Side-chain replacements in a minibinder against a bacterial ester cyclase

Target, a bacterial ester cyclase: MTNSEVSDQILKDFNSANWDGWKSAIADNAKMEDMATGQVAEGADACLAYAQQWKSMYPDMIGTLNNRIESGNTLVEECTWVGTNTGEIPMPDGSKIPATGKSVTVNNVLIFTFENGKMTSFKNYLDMMSMMGQLGLAG

Starting binder: SFSKKEILEMARKAFKKNEKGRKFVKKLDKVSRSEIREVVREASKEFGPKYFFFFSLLFHLLLLVYS

Predicted structure:
């Protein structure tokens, strides 16, 4: 499979919540970075937990690939994500922010690096301010 | 919209039962806008990816209210 075909399968598996398939495409030492906050998830299990958090808050979330640029082992992907916030947002004290019931349409850019047909890193440039506004959480 | 006081109160409640979290909140009250990203990032690391959305929400709310 090409890196683009592996990336297509990663998106399909996220959209369908096929976590075994999703994780099988991720290198054991893979790394995710949220580029706004500098948060890093290191290792395939942490990367999976990050992906699952989105699906937990938005069980119906679907990503659509709008554009892809490939250079060597790097993919740059522009995506649109649509979902309804029906899941609660966990807080560190064990309590939860209630689900808002609001639907969002947000864009991001994902930059993937591949090695031996597996994703080794991805960087997430997410429009969090737009998401917060649509959720009614930006004030 | 949220005030700085309201956001710090939300953070204080979220970390009420966690000593490292309470120390983080005390730092938030005293940091400049330019320091927010690093302080929130360090706290987020202590709690792991399960809470990344919460910390991202907190980070962005703080940026809206610090000058």
């Amino acid at each position: 499979m090409t890196n683009s075909e592996v990336s297509d399968q990663i998106l399909k598996d996220f959209n369908s919540a096929n976590w075994d398939g999703w994780k099988s495409a991720i290198a054991d030492n893979a790394k995710m970075e949220d580029m706004a906050t500098g948060q890093v998830a290191e290792g395939a299990d942490a990367c999976l937990a990050y992906a699952q958090q989105w699906k937990s808050m938005y069980p119906d979330m679907i990503g659509t690939l709008n554009n892809r640029i490939e250079s060597g082992n790097t993919l740059v992907e522009e995506c649109t994500w649509v979902g309804t916030n029906t899941g609660e947002i966990p807080m560190p004290d064990g309590s939860k922010i209630p689900a808002t019931g609001k639907s969002v349409t947000v864009n991001n850019v994902l930059i993937f690096t591949f090695e031996n047909g597996k994703m080794t890193s991805f960087k997430n440039y997410l429009d969090m301010m737009s998401m917060m506004g649509q959720l009614g959480l930006a004030g | 919209s949220f005030s700085k006081k309201e956001i710090l109160e939300m953070a204080r409640k979220a970390f009420k039962k966690n000593e490292k979290g309470r120390k983080f909140v005390k730092k938030l009250d005293k940091v400049s806008r330019s320091e927010i990203r690093e302080v929130v990032r360090e706290a987020s690391k202590e709690f792991g990816p399960k809470y990344f959305f919460f910390f991202s929400l907190l980070f962005h709310l703080l940026l809206l209210v610090y000058s």

All structures and binding outcomes described here were predicted computationally, and none was measured.

1. With S44L, binding was expected to decrease sharply relative to the starting design, which served as the first reference. Binder Ser44, in helix 3, had hydrogen-bonded to target Gln39 and rested against it. The variant could not be placed reliably on the target, possibly because leucine was too bulky for this close approach.

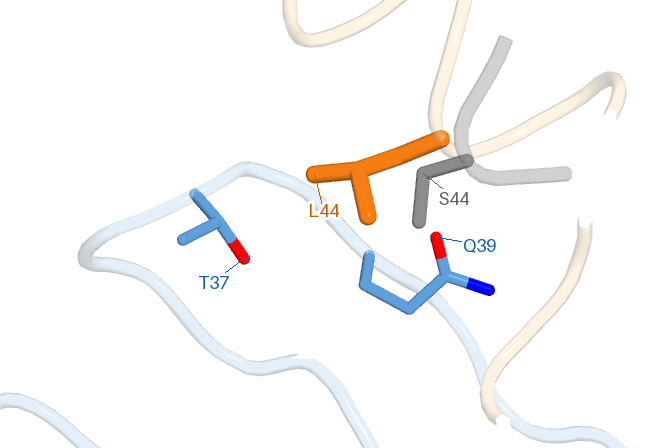
S44L beside target Thr37 and Gln39, with the old side chain in gray, the new one in orange and target residues in blue. Each close-up shows one of several predicted models, with close polar atoms joined by dashes; the description keeps to bonds found in a majority of the models.

2. The modeled complex suggested that H60M loosened binding versus the reference. In helix 4, binder His60 had lain against target Met128, Met129 and Met132. Methionine kept Met128 and Met132 but lost Met129, so a ring may cover this methionine-rich helix better than a flexible chain does.

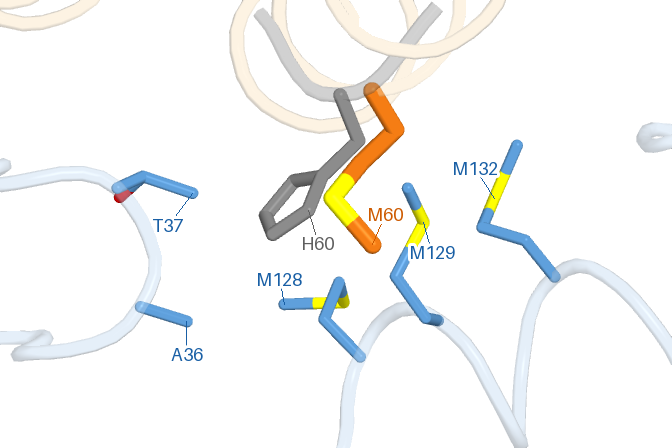
H60M with target Met128, Met129 and Met132.

3. When R37Y was introduced into the reference, predicted binding declined. Binder Arg37, in helix 3, had hydrogen-bonded to the backbone of target Met35 and Ala36. Tyrosine touched target Thr37 and Gly38 but made neither bond. This loop probably suits arginine, which can donate to several backbone carbonyls at once.

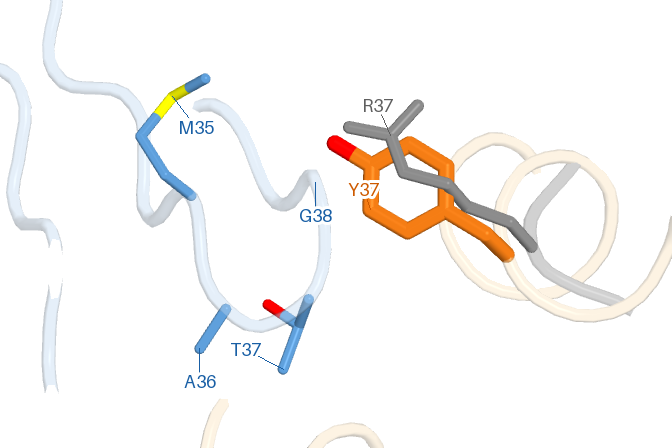
R37Y with target Met35, Ala36, Thr37 and Gly38.

4. Set against the reference, A14H/P49L/F52S/S56V was predicted to bind much more weakly. No dependable complex emerged. Binder Phe52 had nestled among target Met32, Gln39, Val40, Ala41 and Tyr50, and binder Pro49 against target Ala46 and Ala49. Shrinking the phenylalanine to serine plausibly left a cavity, although the four replacements could not be judged separately.

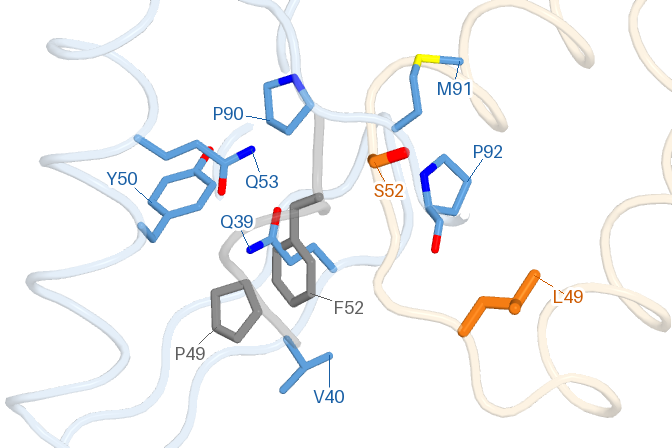
F52S and P49L with target residues including Gln39, Val40 and Tyr50.

5. As far as predicted binding went, S67N was about neutral. Neither serine nor asparagine at the binder's C-terminus made a lasting contact with the target, which probably explained the indifference. The reference kept Ser67.

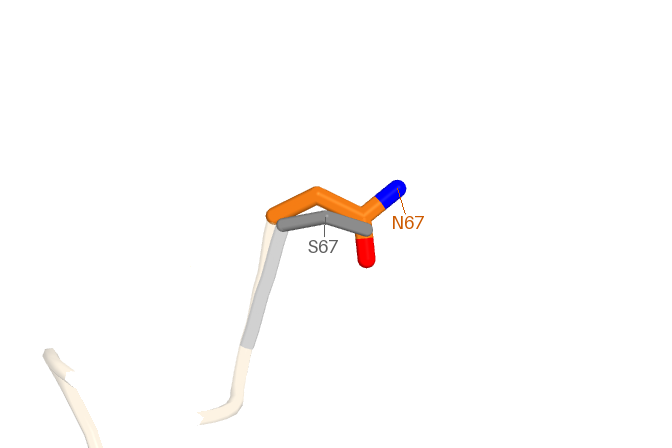
S67N, with no target residue near enough to draw.

6. With R41M, binding was expected to decrease relative to the reference. In helix 3, binder Arg41 had touched target Gly38, whereas methionine leaned on target Thr37 and Gln39. Nearby, binder Arg37 traded its backbone hydrogen bonds with target Met35 and Ala36 for one with Thr37, so the cost may have been indirect.

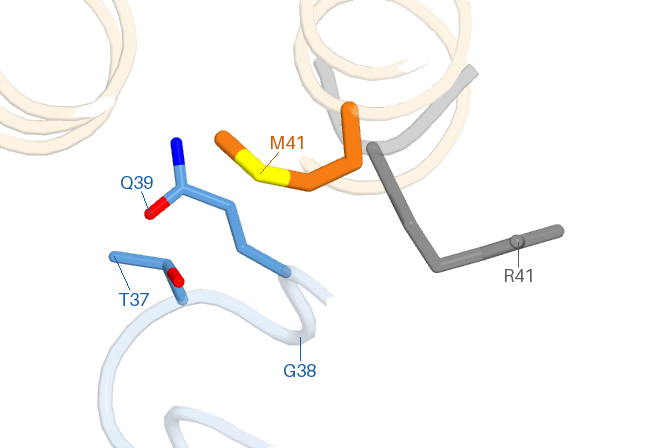
R41M with target Thr37, Gly38 and Gln39.

7. Modeling suggested that A14I/P49A/Y51M/F55V greatly loosened binding versus the reference. The variant's position on the target was uncertain. Binder Tyr51 had covered target Pro90, Met91 and Pro92, binder Phe55 had touched that same Pro92, and binder Ala14 had shared a backbone hydrogen bond with target Asp93. Disturbing several partners of one loop may have been costly, but no single replacement could be blamed.

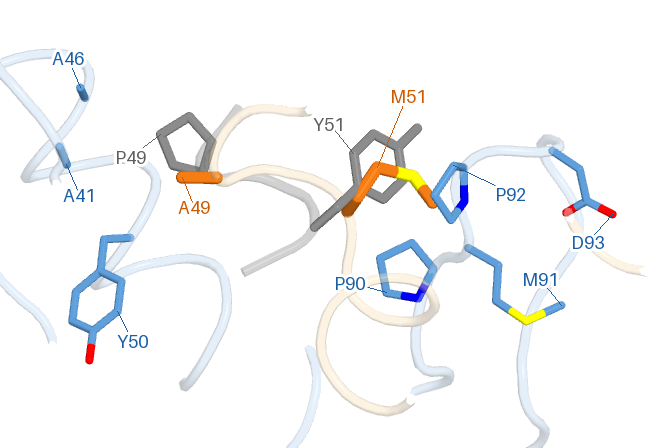
Y51M and P49A, overlaid on the reference pose, with target Ala46, Tyr50, Pro90, Met91 and Pro92.

8. When R41I/K50S/F59Q/H60I was introduced into the reference, computed binding declined. Binder Ile41 still met target Gly38, binder Ser50 only grazed target Pro90, and binder Gln59 added a hydrogen bond to the target Thr37 backbone. Binder Ile60 lost target Met129, as methionine had in round 2, which offered one possible cause among the combined changes.

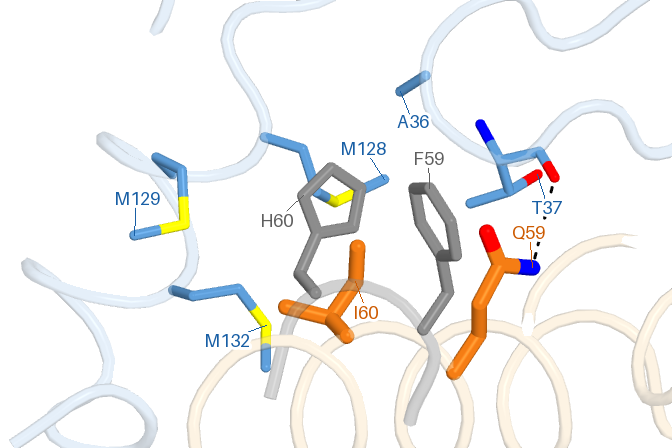
H60I and F59Q with target Thr37, Met128, Met129 and Met132.

9. Set against the reference, V40F was predicted to bind more tightly, and it became the new reference. Binder Val40, in helix 3, had made no persistent target contact, and phenylalanine only brushed target Thr37 and Gln39. Binder Ala14 gained contact with target Pro92, and binder Arg37 with target Met35 and Gly38. However, the hydrogen bonds from binder Arg37 to target Ala36 and from binder Ser44 to target Gln39 were lost. These mixed shifts did not clearly explain the gain.

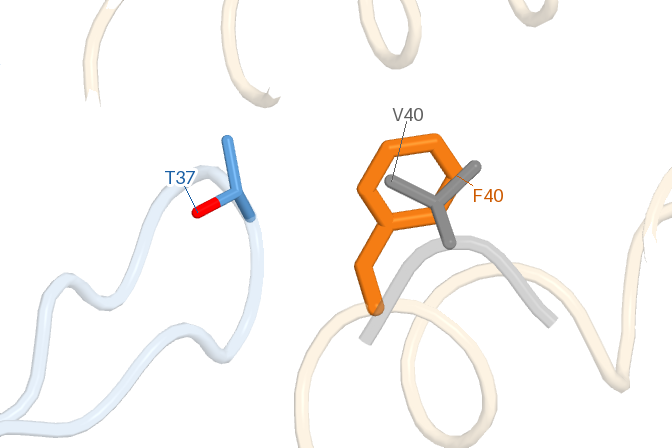
V40F with target Thr37.

10. For predicted binding, S44R was strongly detrimental. In the new reference, binder Ser44 sat against target Gln39 and hydrogen-bonded to the target Val40 backbone. Arginine, like leucine earlier, gave no reliable binding arrangement. A charged and a nonpolar side chain faring alike pointed to limited room.

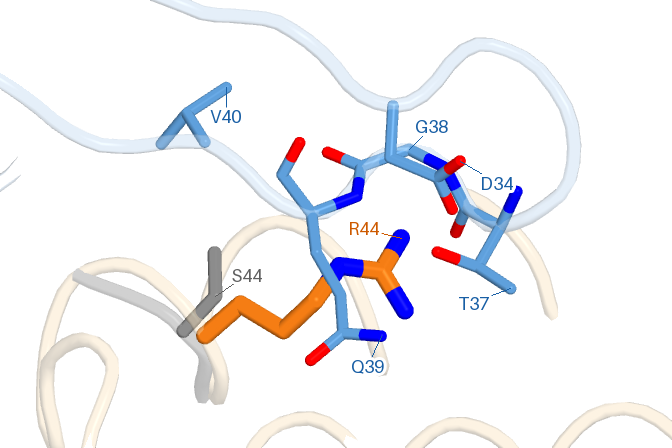
S44R, overlaid on the reference pose, with target Asp34, Gln39 and Val40.

11. With F52K, binding was expected to fall far below that of the reference. Binder Phe52, at the start of helix 4, had packed against target Asp34, Gln39, Tyr50 and Trp54. The lysine variant found no convincing placement. Despite the nearby aspartate, this partly aromatic pocket appeared to favor a large hydrophobic ring over a positive charge.

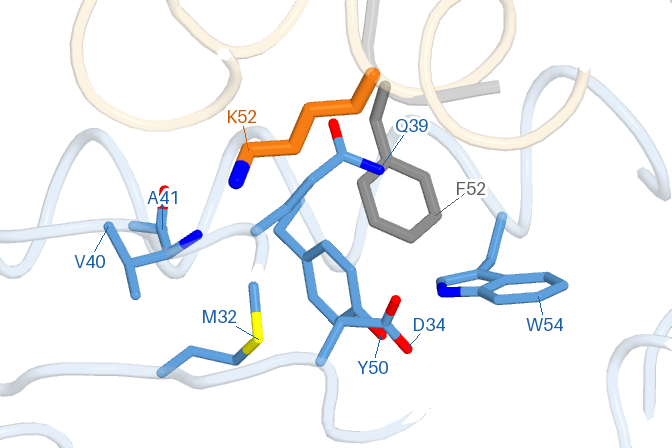
F52K, overlaid on the reference pose, with target Asp34, Gln39, Tyr50 and Trp54.

12. The modeled complex suggested that S44T loosened binding versus the reference. Threonine preserved serine's contact with target Gln39 and its bond to the target Val40 backbone. Binder Lys45 even gained a salt bridge to target Glu42, though binder Ala14 left target Pro92. The contacts gave no clear cause, but crowding by the added methyl would fit the heavier losses with leucine and arginine.

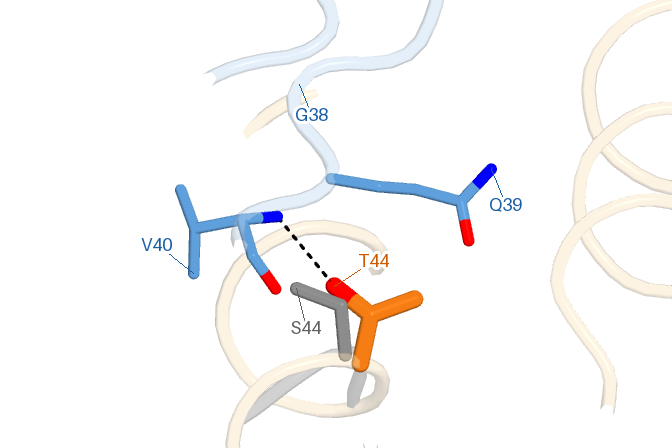
S44T with target Gly38, Gln39 and Val40.

13. When A14S was introduced into the reference, predicted binding declined. This helix 1 position kept its backbone hydrogen bond to target Asp93 but stopped touching target Pro92, and binder Phe52 lost target Asp34 and Trp54. A hydroxyl beside the proline may have been unfavorable, or may have shifted how the binder sat.

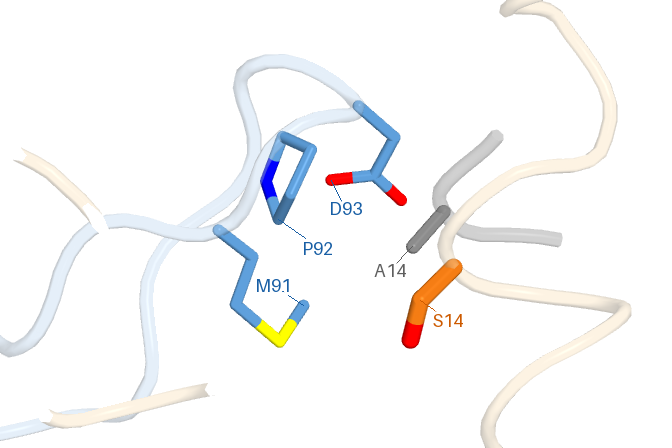
A14S with target Met91, Pro92 and Asp93.

14. Set against the reference, F55L was predicted to bind more tightly, and it was carried forward with V40F. In helix 4, binder Phe55 had only skimmed target Gln39, whereas leucine settled against it, perhaps because the smaller side chain fitted more easily. Binder Lys50 regained target Pro90. Binder Ala14 lost target Pro92 here too, so that loss alone was unlikely to explain rounds 12 and 13.

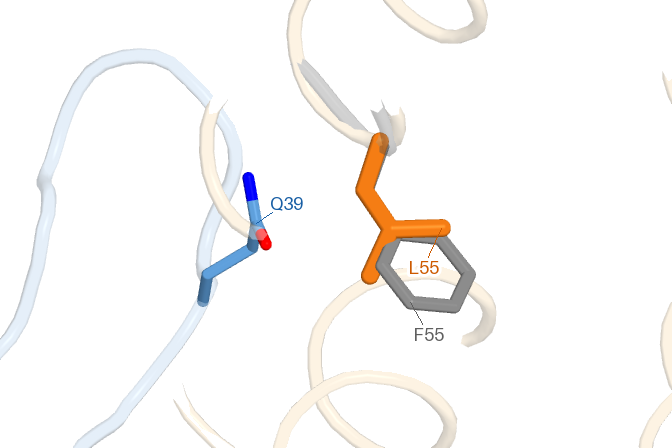
F55L with target Gln39.

15. As far as predicted binding went, M10F/K26E/H60Y/L63E was beneficial, and all four replacements entered the reference. Binder Tyr60 kept histidine's contacts with target Met129 and Met132 and added Ala138. From previously unengaged positions, binder Phe10 reached target Met91 and binder Glu63 reached target Met129, while binder Glu26 made no lasting contact. Broader coverage of the target's methionines was a plausible reason, though no individual replacement could be credited.

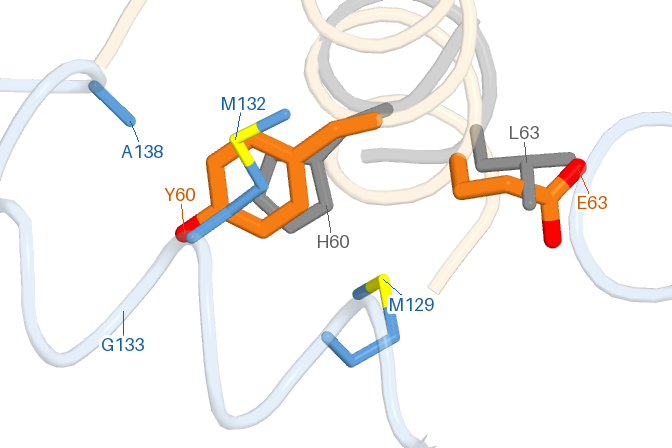
H60Y and L63E with target Met129, Met132, Gly133 and Ala138.

16. With L57F, binding was expected to stay about level with the reference. In helix 4, binder Leu57 had touched target Leu137. Phenylalanine kept that contact and extended to target Ile97, but binder Tyr60 lost target Ala138. The changes may have offset each other, and leucine was retained.

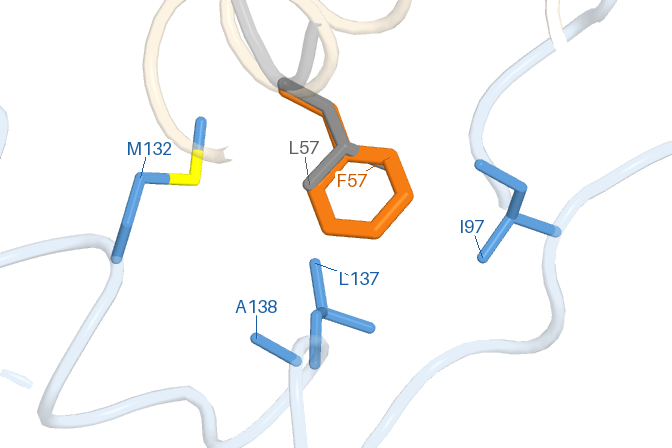
L57F with target Ile97, Met132, Leu137 and Ala138.

17. The modeled complex suggested that F59Y left binding essentially unchanged versus the reference. Binder Phe59, in helix 4, had lain over target Ala36 and Thr37. Tyrosine held only Thr37, while binder Arg37 regained packing against target Met35. The added hydroxyl formed no hydrogen bond to the target and seemed to offer little, and it was not carried forward.

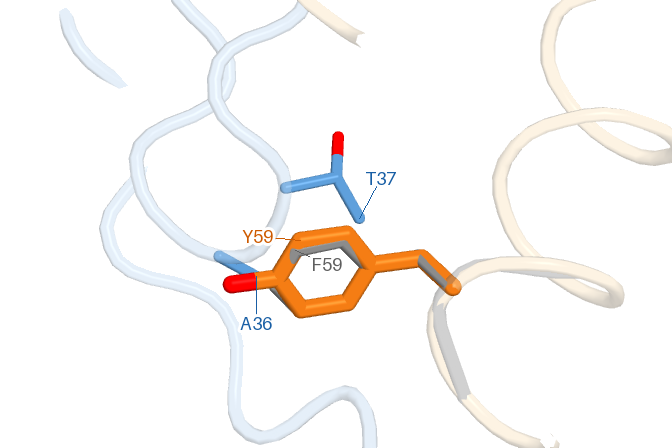
F59Y with target Ala36 and Thr37.

18. When F40S/K45Y/P49M/F52M was introduced into the reference, predicted binding declined steeply. New hydrogen bonds, from binder Ser40 to the target Thr37 backbone and from binder Tyr45 to target Glu42, did not prevent the drop. Binder Met49 lost proline's contact with target Ala46. Binder Met52 still reached target Tyr50 and Trp54 but no longer packed against Asp34 or Gln39. Losing the ring at binder position 52 and undoing the round 9 gain were both plausible causes.

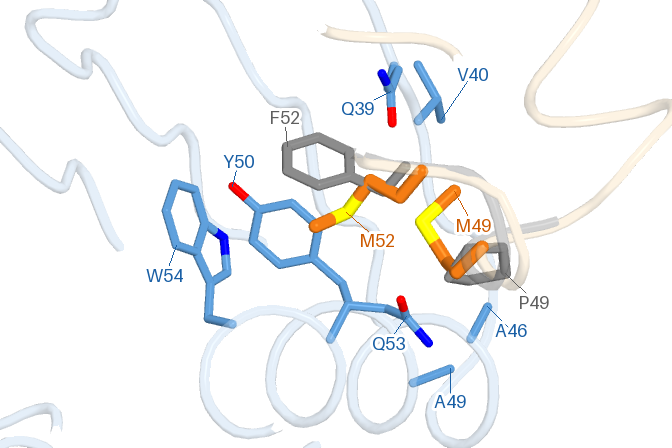
F52M and P49M with target Gln39, Ala46, Ala49, Tyr50 and Trp54.

19. Set against the reference, F53M was predicted to bind about the same, and it was not adopted. Methionine at this helix 4 position met target Gln53, Trp54, Met57 and Ile89, just as phenylalanine had. This patch appeared to accept a sizeable hydrophobic side chain with or without a ring.

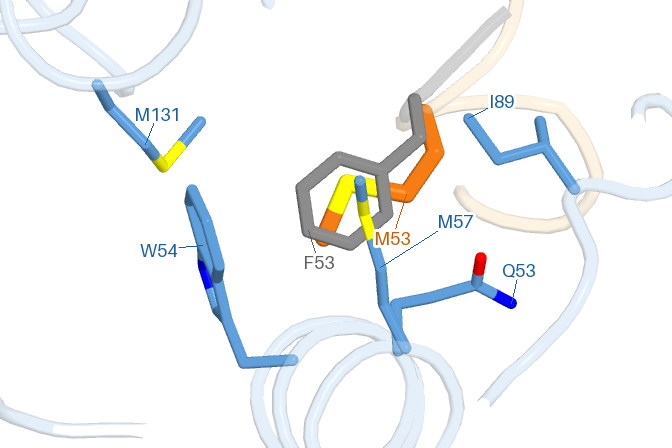
F53M with target Gln53, Trp54, Met57 and Ile89.

The best design overall was the reference from round 15. It carried M10F/K26E/V40F/F55L/H60Y/L63E, had a confidently modeled interface, and was predicted to bind far better than the starting design.

Final binder: SFSKKEILEFARKAFKKNEKGRKFVEKLDKVSRSEIREVFREASKEFGPKYFFFLSLLFYLLELVYS

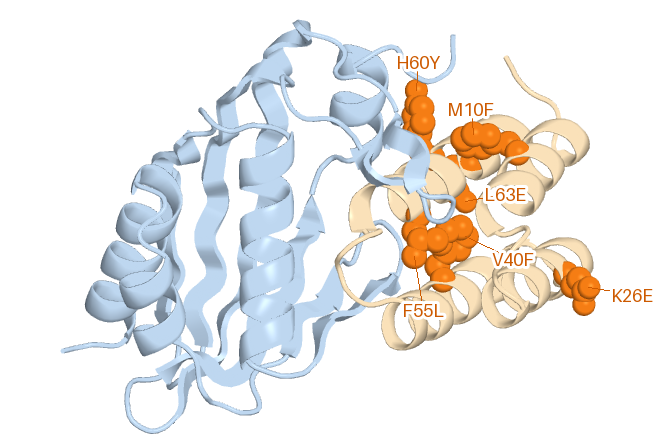
The whole final complex, with the target in pale blue, the binder in pale orange and side chains that differ from the start as orange spheres.

The predictions favored a largely hydrophobic binder helix 4, anchored by Phe52 against target Gln39, Tyr50 and Trp54. Leucine was preferred to phenylalanine at binder position 55. Other binder positions were more tolerant, accepting phenylalanine or methionine at 53, leucine or phenylalanine at 57, and phenylalanine or tyrosine at 59. At binder position 60, the favored designs had a ring spanning target Met129 and Met132, although tyrosine was tested only in combination.

Along the target's Met35 to Val40 stretch, the predictions favored binder Arg37 for backbone hydrogen bonds, together with binder Phe40, Arg41 and a small Ser44. Against the target's Pro90 to Asp93 loop, they favored binder Ala14, accompanied in the final model by the rings of binder Phe10, Phe15, Tyr51 and Phe54. On these predictions, the binder changes to avoid were anything larger than serine at 44, loss of the ring at 52 or 60, tyrosine at 37, methionine at 41 and serine at 14.